Scientist: The target is a cyclic-phosphate processing Receiver domain-containing protein from Campylobacterales.

Target sequence: MRCMEWKLYLDDIRTPKDPTFVISRTVKDAQNLILTCGVPMFISFDHDLGMDNTLKVHPSGYDFAKWLVEMDMDGIISIPKNFTFIVHSANPVGAENIRIYLHTYMEFKYNEVKAQ

Starting nanobody, numbered sequentially along the chain: DVQLVESGGGLVQAGGSLRLSCAASGFTVSDYFMYWGRQAPGKGREWVSGIGSLRSSTAYASSVKGRFTISRDNAKNTLYLQMNNLKPEDTALYYCVKIGLGPYSDGIPRATYGYWGQGTQVTVSS

This is the structural model for those sequences.
């Protein structure tokens, strides 16, 4: 797979209408893609990503957002300045947690630089 | 109830040091992204330093990097900010913030971006 600029759709079941999205069905798959090809310029997040074979809840889109931020803080990945996202989840608490978390971090990271 | 209580502020001469504490109750500090913010008189709020819940990753505003150190003590459920080589421009009300809804989230959407403490005043004299 060529590692070009790309868009990620994270959802355990749904498929986006836009065929240019790369689809990940679990947080682990999304993480592996990012570690291989870099951070996509756009992510569409679901929060609830279903259960495994033992009825254990999979890591959520919020767990993925936390991972993105801390990997960027550690310098292991680099979230680009033009990174944007939406949350397509129907879970209102989960969606708001993702939005708050990412907006707060991106404002810190890039608004501080702009404020110079 | 979630509570954040900051302490350790005071008056200090430029070049001095202070250690701020943020005692948390109603939640476990290590489960959440925690950060220190500050607000100088007549200015907006400024992000100072944060610490993540997964890897204990830390980040600092460029104005404080190398001088300030964020940490937490999970046994005391307390967040710290060690401030060295203080400058007059560090004068502000310092507050800690918990990012995210819970453990008191009931699933009802709210216009809340986190929980803030009351703050502790740091004043740095020339």
């Amino acid at each position: 797979m060529r590692c070009m600029e790309w868009k990620l759709y994270l959802d355990d079941i749904r498929t986006p209408k836009d065929p240019t999205f790369v689809i990940s069905r679990t947080v682990k798959d999304a993480q592996n893609l990012i570690l291989t090809c870099g951070v996509p310029m756009f992510i569409s997040f679901d929060h609830d990503l279903g259960m495994d074979n033992t009825l254990k809840v999979h890591p959520s889109g919020y767990d993925f957002a936390k991972w993105l931020v801390e990997m960027d803080m550690d310098g292991i990945i680099s979230i680009p300045k033009n990174f944007t996202f939406i949350v397509h989840s129907a879970n209102p608490v989960g969606a708001e947690n993702i939005r708050i978390y990412l907006h707060t971090y991106m404002e810190f990271k890039y608004n501080e630089v702009k404020a110079q | 109830d979630v509570q954040l209580v900051e302490s350790g502020g005071g008056l200090v001469q430029a070049g001095g040091s202070l250690r701020l504490s943020c005692a948390a109750s109603g939640f476990t500090v290590s489960d959440y992204f925690m950060y220190w913010g500050r607000q100088a008189p007549g200015k907006g709020r400024e992000w100072v330093s944060g610490i993540g819940s997964l890897r204990s990753s830390t980040a600092y505003a460029s104005s404080v990097k190398g001088r300030f150190t964020i940490s937490r003590d999970n046994a005391k459920n307390t967040l710290y900010l060690q401030m060295n080589n203080l400058k007059p421009e560090d004068t502000a009300l310092y507050y800690c913030v918990k990012i995210g809804l819970g453990p008191y989230s009931d699933g009802i959407p709210r216009a809340t971006y986190g929980y803030w403490g009351q703050g502790t005043q740091v004043t740095v004299s020339s």

Colleague: All structures and outcomes here are computed predictions, not measurements.

Scientist: What do Y104N and Y113F do in CDR3? Y104 has no lasting target contact, and Y113 grazes the target's I100.

Colleague: Computed binding is essentially unchanged. Neither new residue holds a contact, and the starting design remains the template.

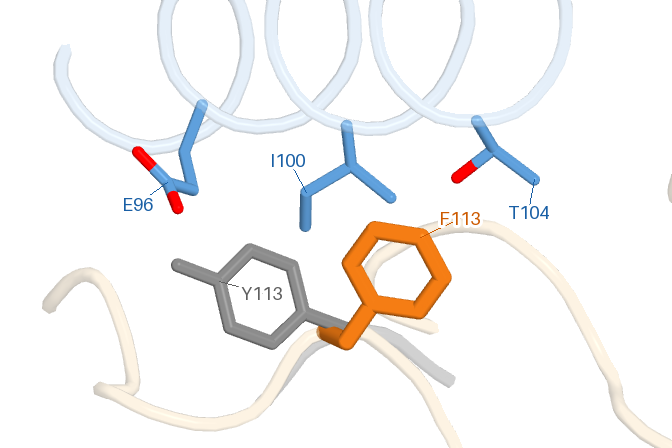
Y113F near target E96, I100 and T104, with old side chains gray, new ones orange and target residues blue. Here and below, any dashes link polar atoms that lie close in one sampled model; the text follows the consensus of the predictions, so the two can differ.

Scientist: How about R55G, S57A and L101N? In CDR2, R55 lies against target E70 and M71 and forms a salt bridge with D74, while S57 hydrogen-bonds to both acids. In CDR3, L101 rests on target V93 and N97.

Colleague: This design ranks far worse, with no reliable binding pose. Losing a positive charge, a hydroxyl and a hydrophobic side chain together may be too much.

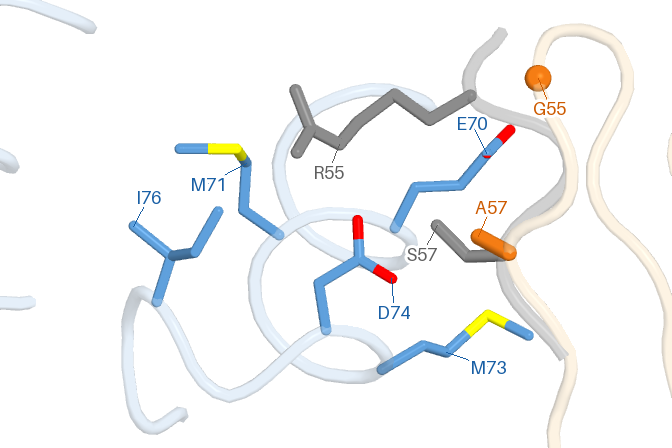
S57A and R55G laid onto the template's pose, with target E70, M71, M73, D74 and I76.

Scientist: And R55G with G107P, at a CDR3 position without stable target contact?

Colleague: Binding is predicted to be much weaker, and the pose is uncertain. Glycine cannot replace arginine's salt bridge, though proline could also distort CDR3.

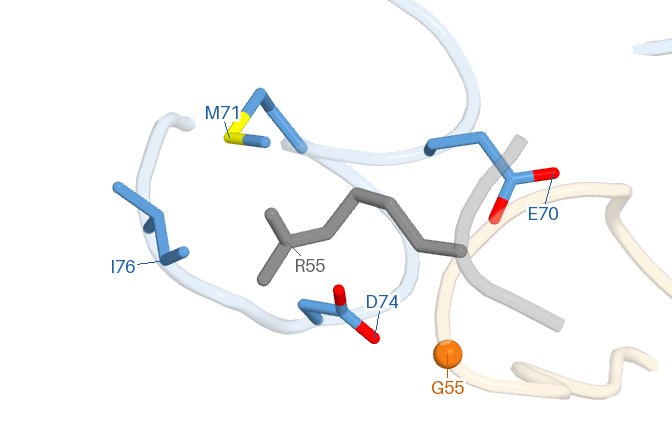
R55G with target E70, M71, D74 and I76.

Scientist: What if Y104N is paired with I99V? I99, in CDR3, sits against the target's Y101.

Colleague: That comes out ahead in the prediction and becomes the template. V99 touches target Y101 and T104, and the binder's P109 now meets E96. The smaller valine may let the loop settle against the helix. Y104N still makes no lasting contact, though neither mutation is tested alone.

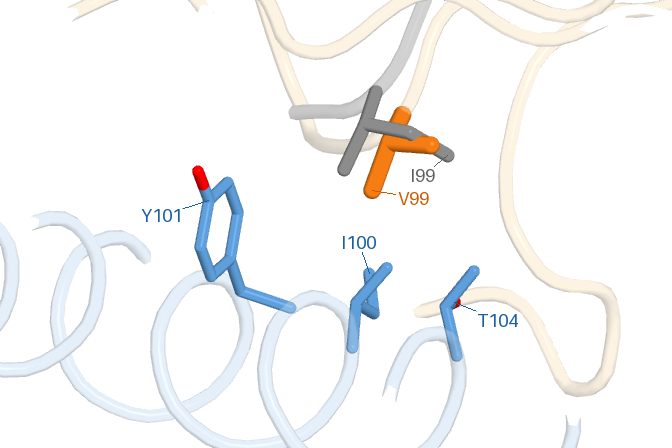
I99V with target I100, Y101 and T104.

Scientist: Then P109S with Y113F? P109 has that E96 contact, and Y113 brushes target I100 and T104.

Colleague: The design ranks about the same, so the template stays. Neither new residue holds on to the target, which suggests the proline contact is dispensable.

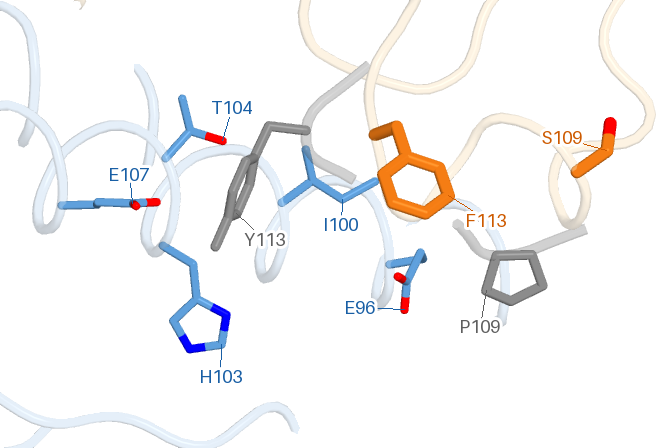
Y113F and P109S with target E96, I100, H103, T104 and E107.

Scientist: What about G50A, S56P and S57T in CDR2? G50 skims target M73, and both serines hydrogen-bond to E70 through their backbones.

Colleague: Computed binding drops sharply, and no dependable pose emerges. Proline has no backbone NH to donate, and the other two mutations add bulk, so any of them might disturb the fit around E70 and M73.

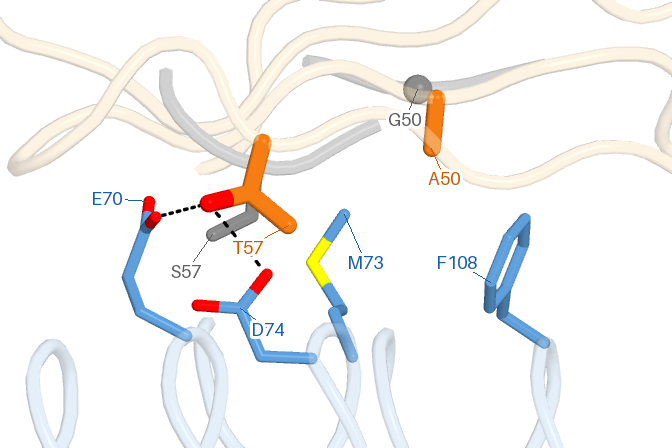
S57T and G50A with target E70, M73, D74 and F108.

Scientist: Suppose we take S57G and Y113V, at the serine bonding to target E70 and D74 and the tyrosine lightly touching I100 and T104?

Colleague: The pair is predicted to diminish binding greatly, leaving the placement uncertain. Glycine removes the hydroxyl and may loosen CDR2, but losing the aromatic ring could matter too.

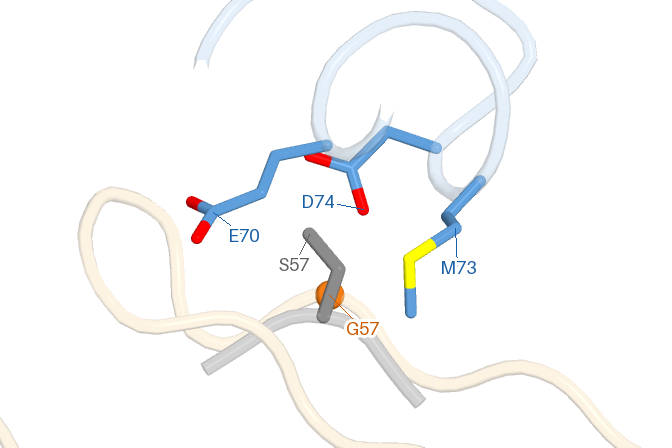
S57G with target E70, M73 and D74.

Scientist: And L54Y, R55I and L101D? L54 contacts target W67, R55 pairs with D74, and L101 now lies across V93, E96, N97 and I100.

Colleague: It falls far behind in the prediction, without a trustworthy pose. Isoleucine cannot form the salt bridge, tyrosine may crowd W67, and aspartate would put negative charge beside E96 and hydrophobic residues.

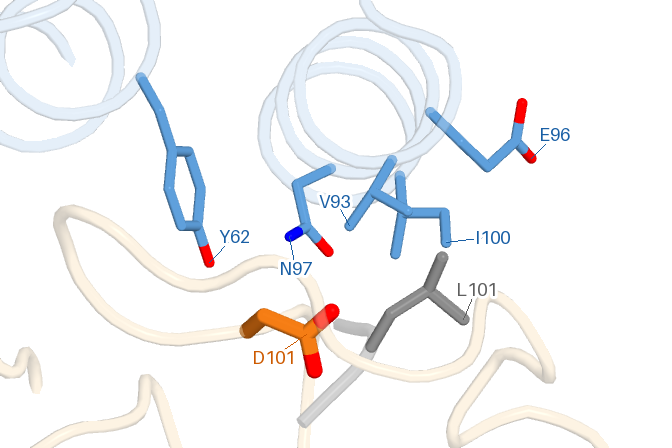
L101D laid onto the template's pose, with target Y62, V93, E96, N97 and I100.

Scientist: What happens with F33I, Y35N and G100L? In CDR1, F33 rests against target M73 and Y101, and Y35 against T104. G100, in CDR3, grazes N97 and I100.

Colleague: This design is predicted to bind much more weakly, with no convincing pose. It plausibly loses two broad aromatic surfaces while forcing leucine into a tight space.

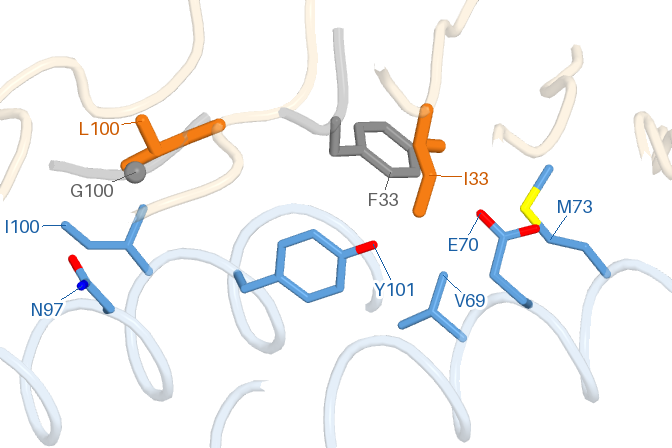
F33I and G100L with target V69, E70, M73, N97, I100 and Y101.

Scientist: How does S57A fare with L101Y? These are the serine at the target's two acids and the leucine spanning V93 to I100.

Colleague: Computed binding goes down, so the template stands. A57 keeps its backbone bond to E70 and still touches M73, but the other hydrogen bonds vanish. The new tyrosine keeps E96 and N97 while losing V93 and I100. Binder S62 and P109 also lose contacts, with E112 and E96 respectively. Either mutation could be responsible, but the pose can evidently survive without the hydroxyl.

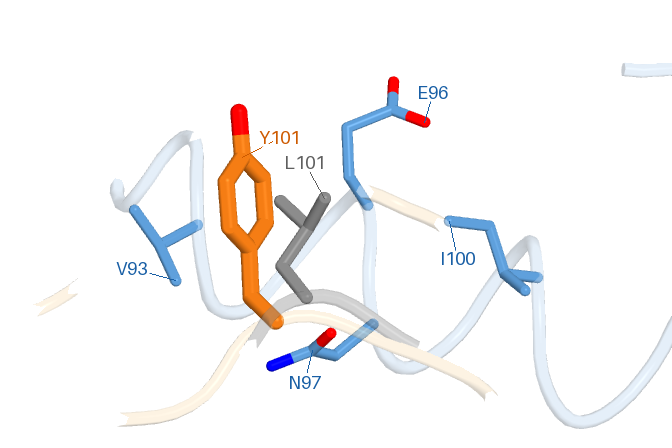
L101Y with target V93, E96, N97 and I100.

Scientist: What about P109R, Y113F and G114L in CDR3? P109 touches target E96, Y113 brushes I100 and T104, and G114 has no regular contact.

Colleague: Together they are predicted to boost binding, and all three enter the template. F113 now lies against target V93, E96, N97 and I100, and L114 against I100. L101 gives up its packing with V93, E96 and N97, while R109 makes no lasting contact. The loop seems to rearrange, covering this patch with different hydrophobic side chains. Both earlier designs with Y113F were neutral, so any benefit from it probably depends on its neighbors.

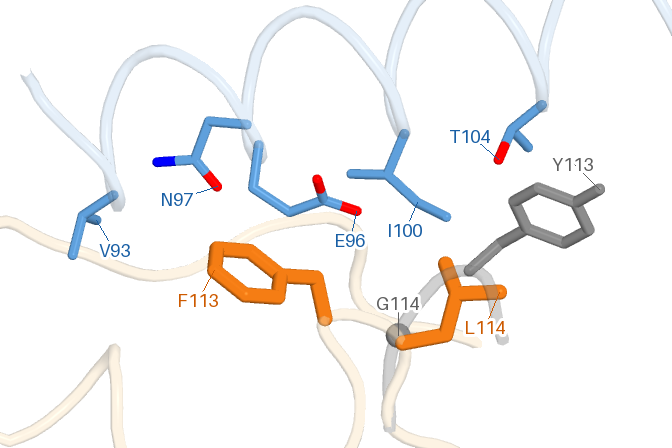
Y113F and G114L, with the old binder laid onto the new pose, near target V93, E96, N97, I100 and T104.

Scientist: And R55V with T58K in CDR2? R55 still pairs with target D74, and T58 just reaches M73.

Colleague: That ranks far worse, and the pose becomes unreliable. Lysine evidently does not make up for the missing arginine and may itself interfere. Every design replacing R55 has fared this way, though always with other mutations.

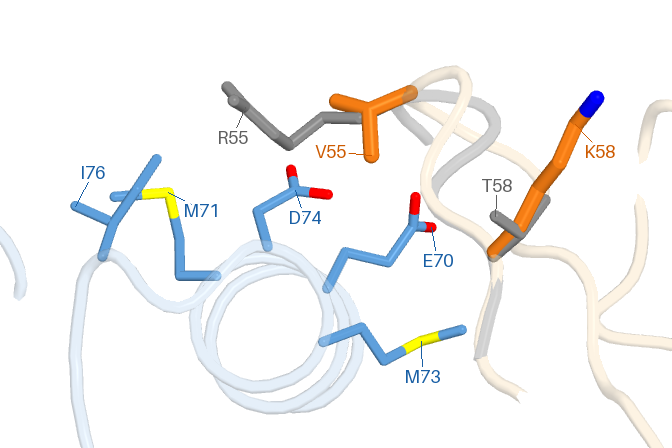
R55V and T58K laid onto the template's pose, with target E70, M71, M73, D74 and I76.

Scientist: What do G102N and A111G do in CDR3? G102 skims target V93, and A111 has no persistent contact.

Colleague: The design is predicted to bind more tightly and becomes the template. Neither new residue engages the target, so contacts do not explain the gain. Loop shape might.

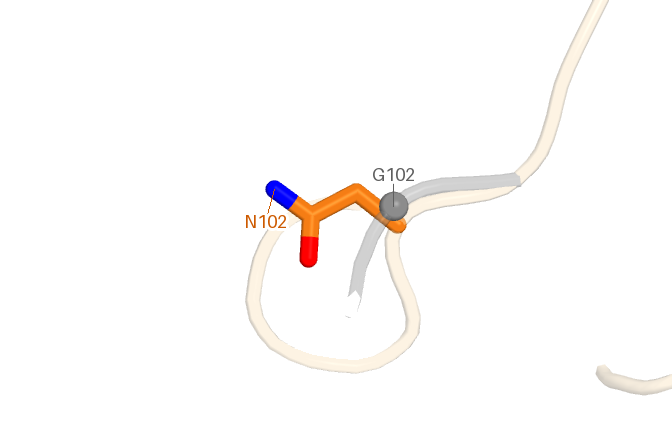
G102N, with no target residue close enough to draw.

Scientist: And D106G with G107T, two CDR3 positions without stable target contacts?

Colleague: It comes out behind in the prediction, and neither mutation is kept. The new residues make no stable contacts either, so the cause is unclear, perhaps a change in the loop's preferred turn.

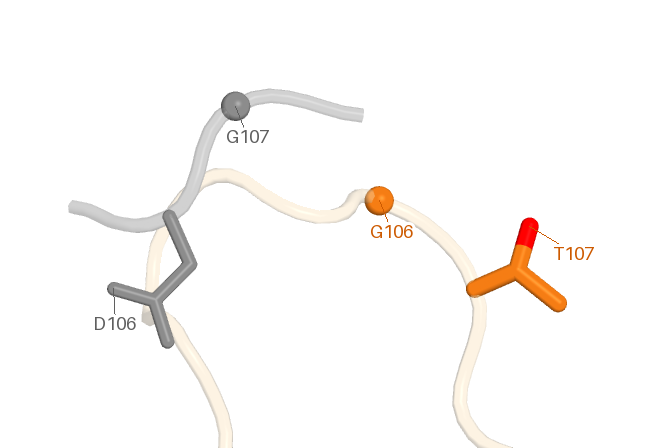
D106G and G107T, with the old binder laid onto the new pose and no target residue close enough to draw.

Scientist: How about G50I and L114F? G50 grazes target M73, and L114 rests on I100.

Colleague: Computed binding falls steeply. I50 reaches target M73, Y105 and F108, and F114 keeps I100. Binder F33 gains T104 but loses M73, while Y35 loses T104 and V99 loses Y101. The isoleucine may wedge the surfaces apart, although the two mutations are not separated. New contacts can come at the expense of existing ones.

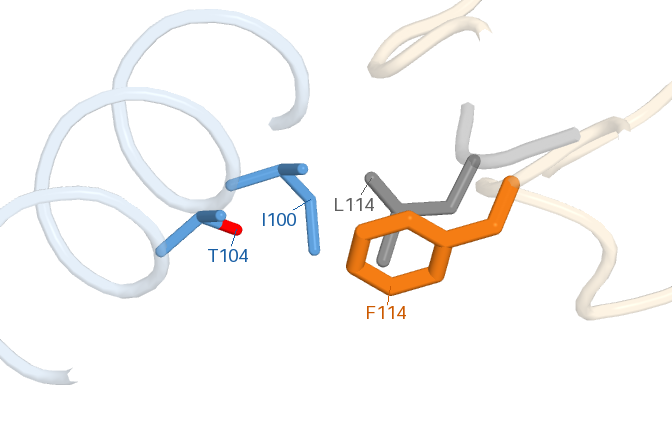
L114F with target I100 and T104.

Scientist: Which design is best overall?

Colleague: The template carrying I99V, G102N, Y104N, P109R, A111G, Y113F and G114L, all in CDR3. It ranks far better than the start, with a confidently predicted interface.

Final sequence: DVQLVESGGGLVQAGGSLRLSCAASGFTVSDYFMYWGRQAPGKGREWVSGIGSLRSSTAYASSVKGRFTISRDNAKNTLYLQMNNLKPEDTALYYCVKVGLNPNSDGIRRGTFLYWGQGTQVTVSS

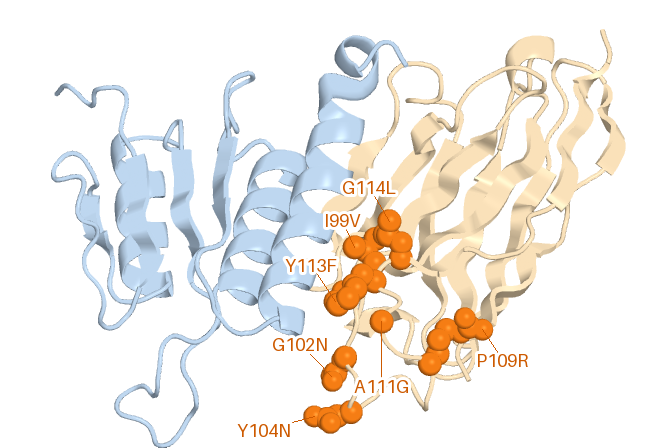
The final complex, with the target pale blue, the binder pale orange and side chains that differ from the start as orange spheres.

Scientist: So what does this target want from a binder?

Colleague: The predictions favor an intact CDR2 at the target's acidic pair. The backbone of binder residues 53 to 57 hydrogen-bonds to E70, arginine at 55 pairs with D74, a small hydroxyl side chain at 57 bonds to both, and L54 covers W67.

Beside that, they favor keeping binder F33, Y35, W47 and A59 over target M73, Y101, T104 and F108, with glycine at 50. In CDR3, they favor a compact valine at 99 against target Y101, and hydrophobic F113 and L114 on the patch around I100. Binder L101 keeps a backbone bond to N97, and P103 covers V93.

These preferences come from combined mutations, but they argue against replacing R55 or S57, putting proline at 56, adding bulk at 50 or 100, or placing an acid at 101. Even CDR3 positions away from the target deserve care, since changing them can move predicted binding either way.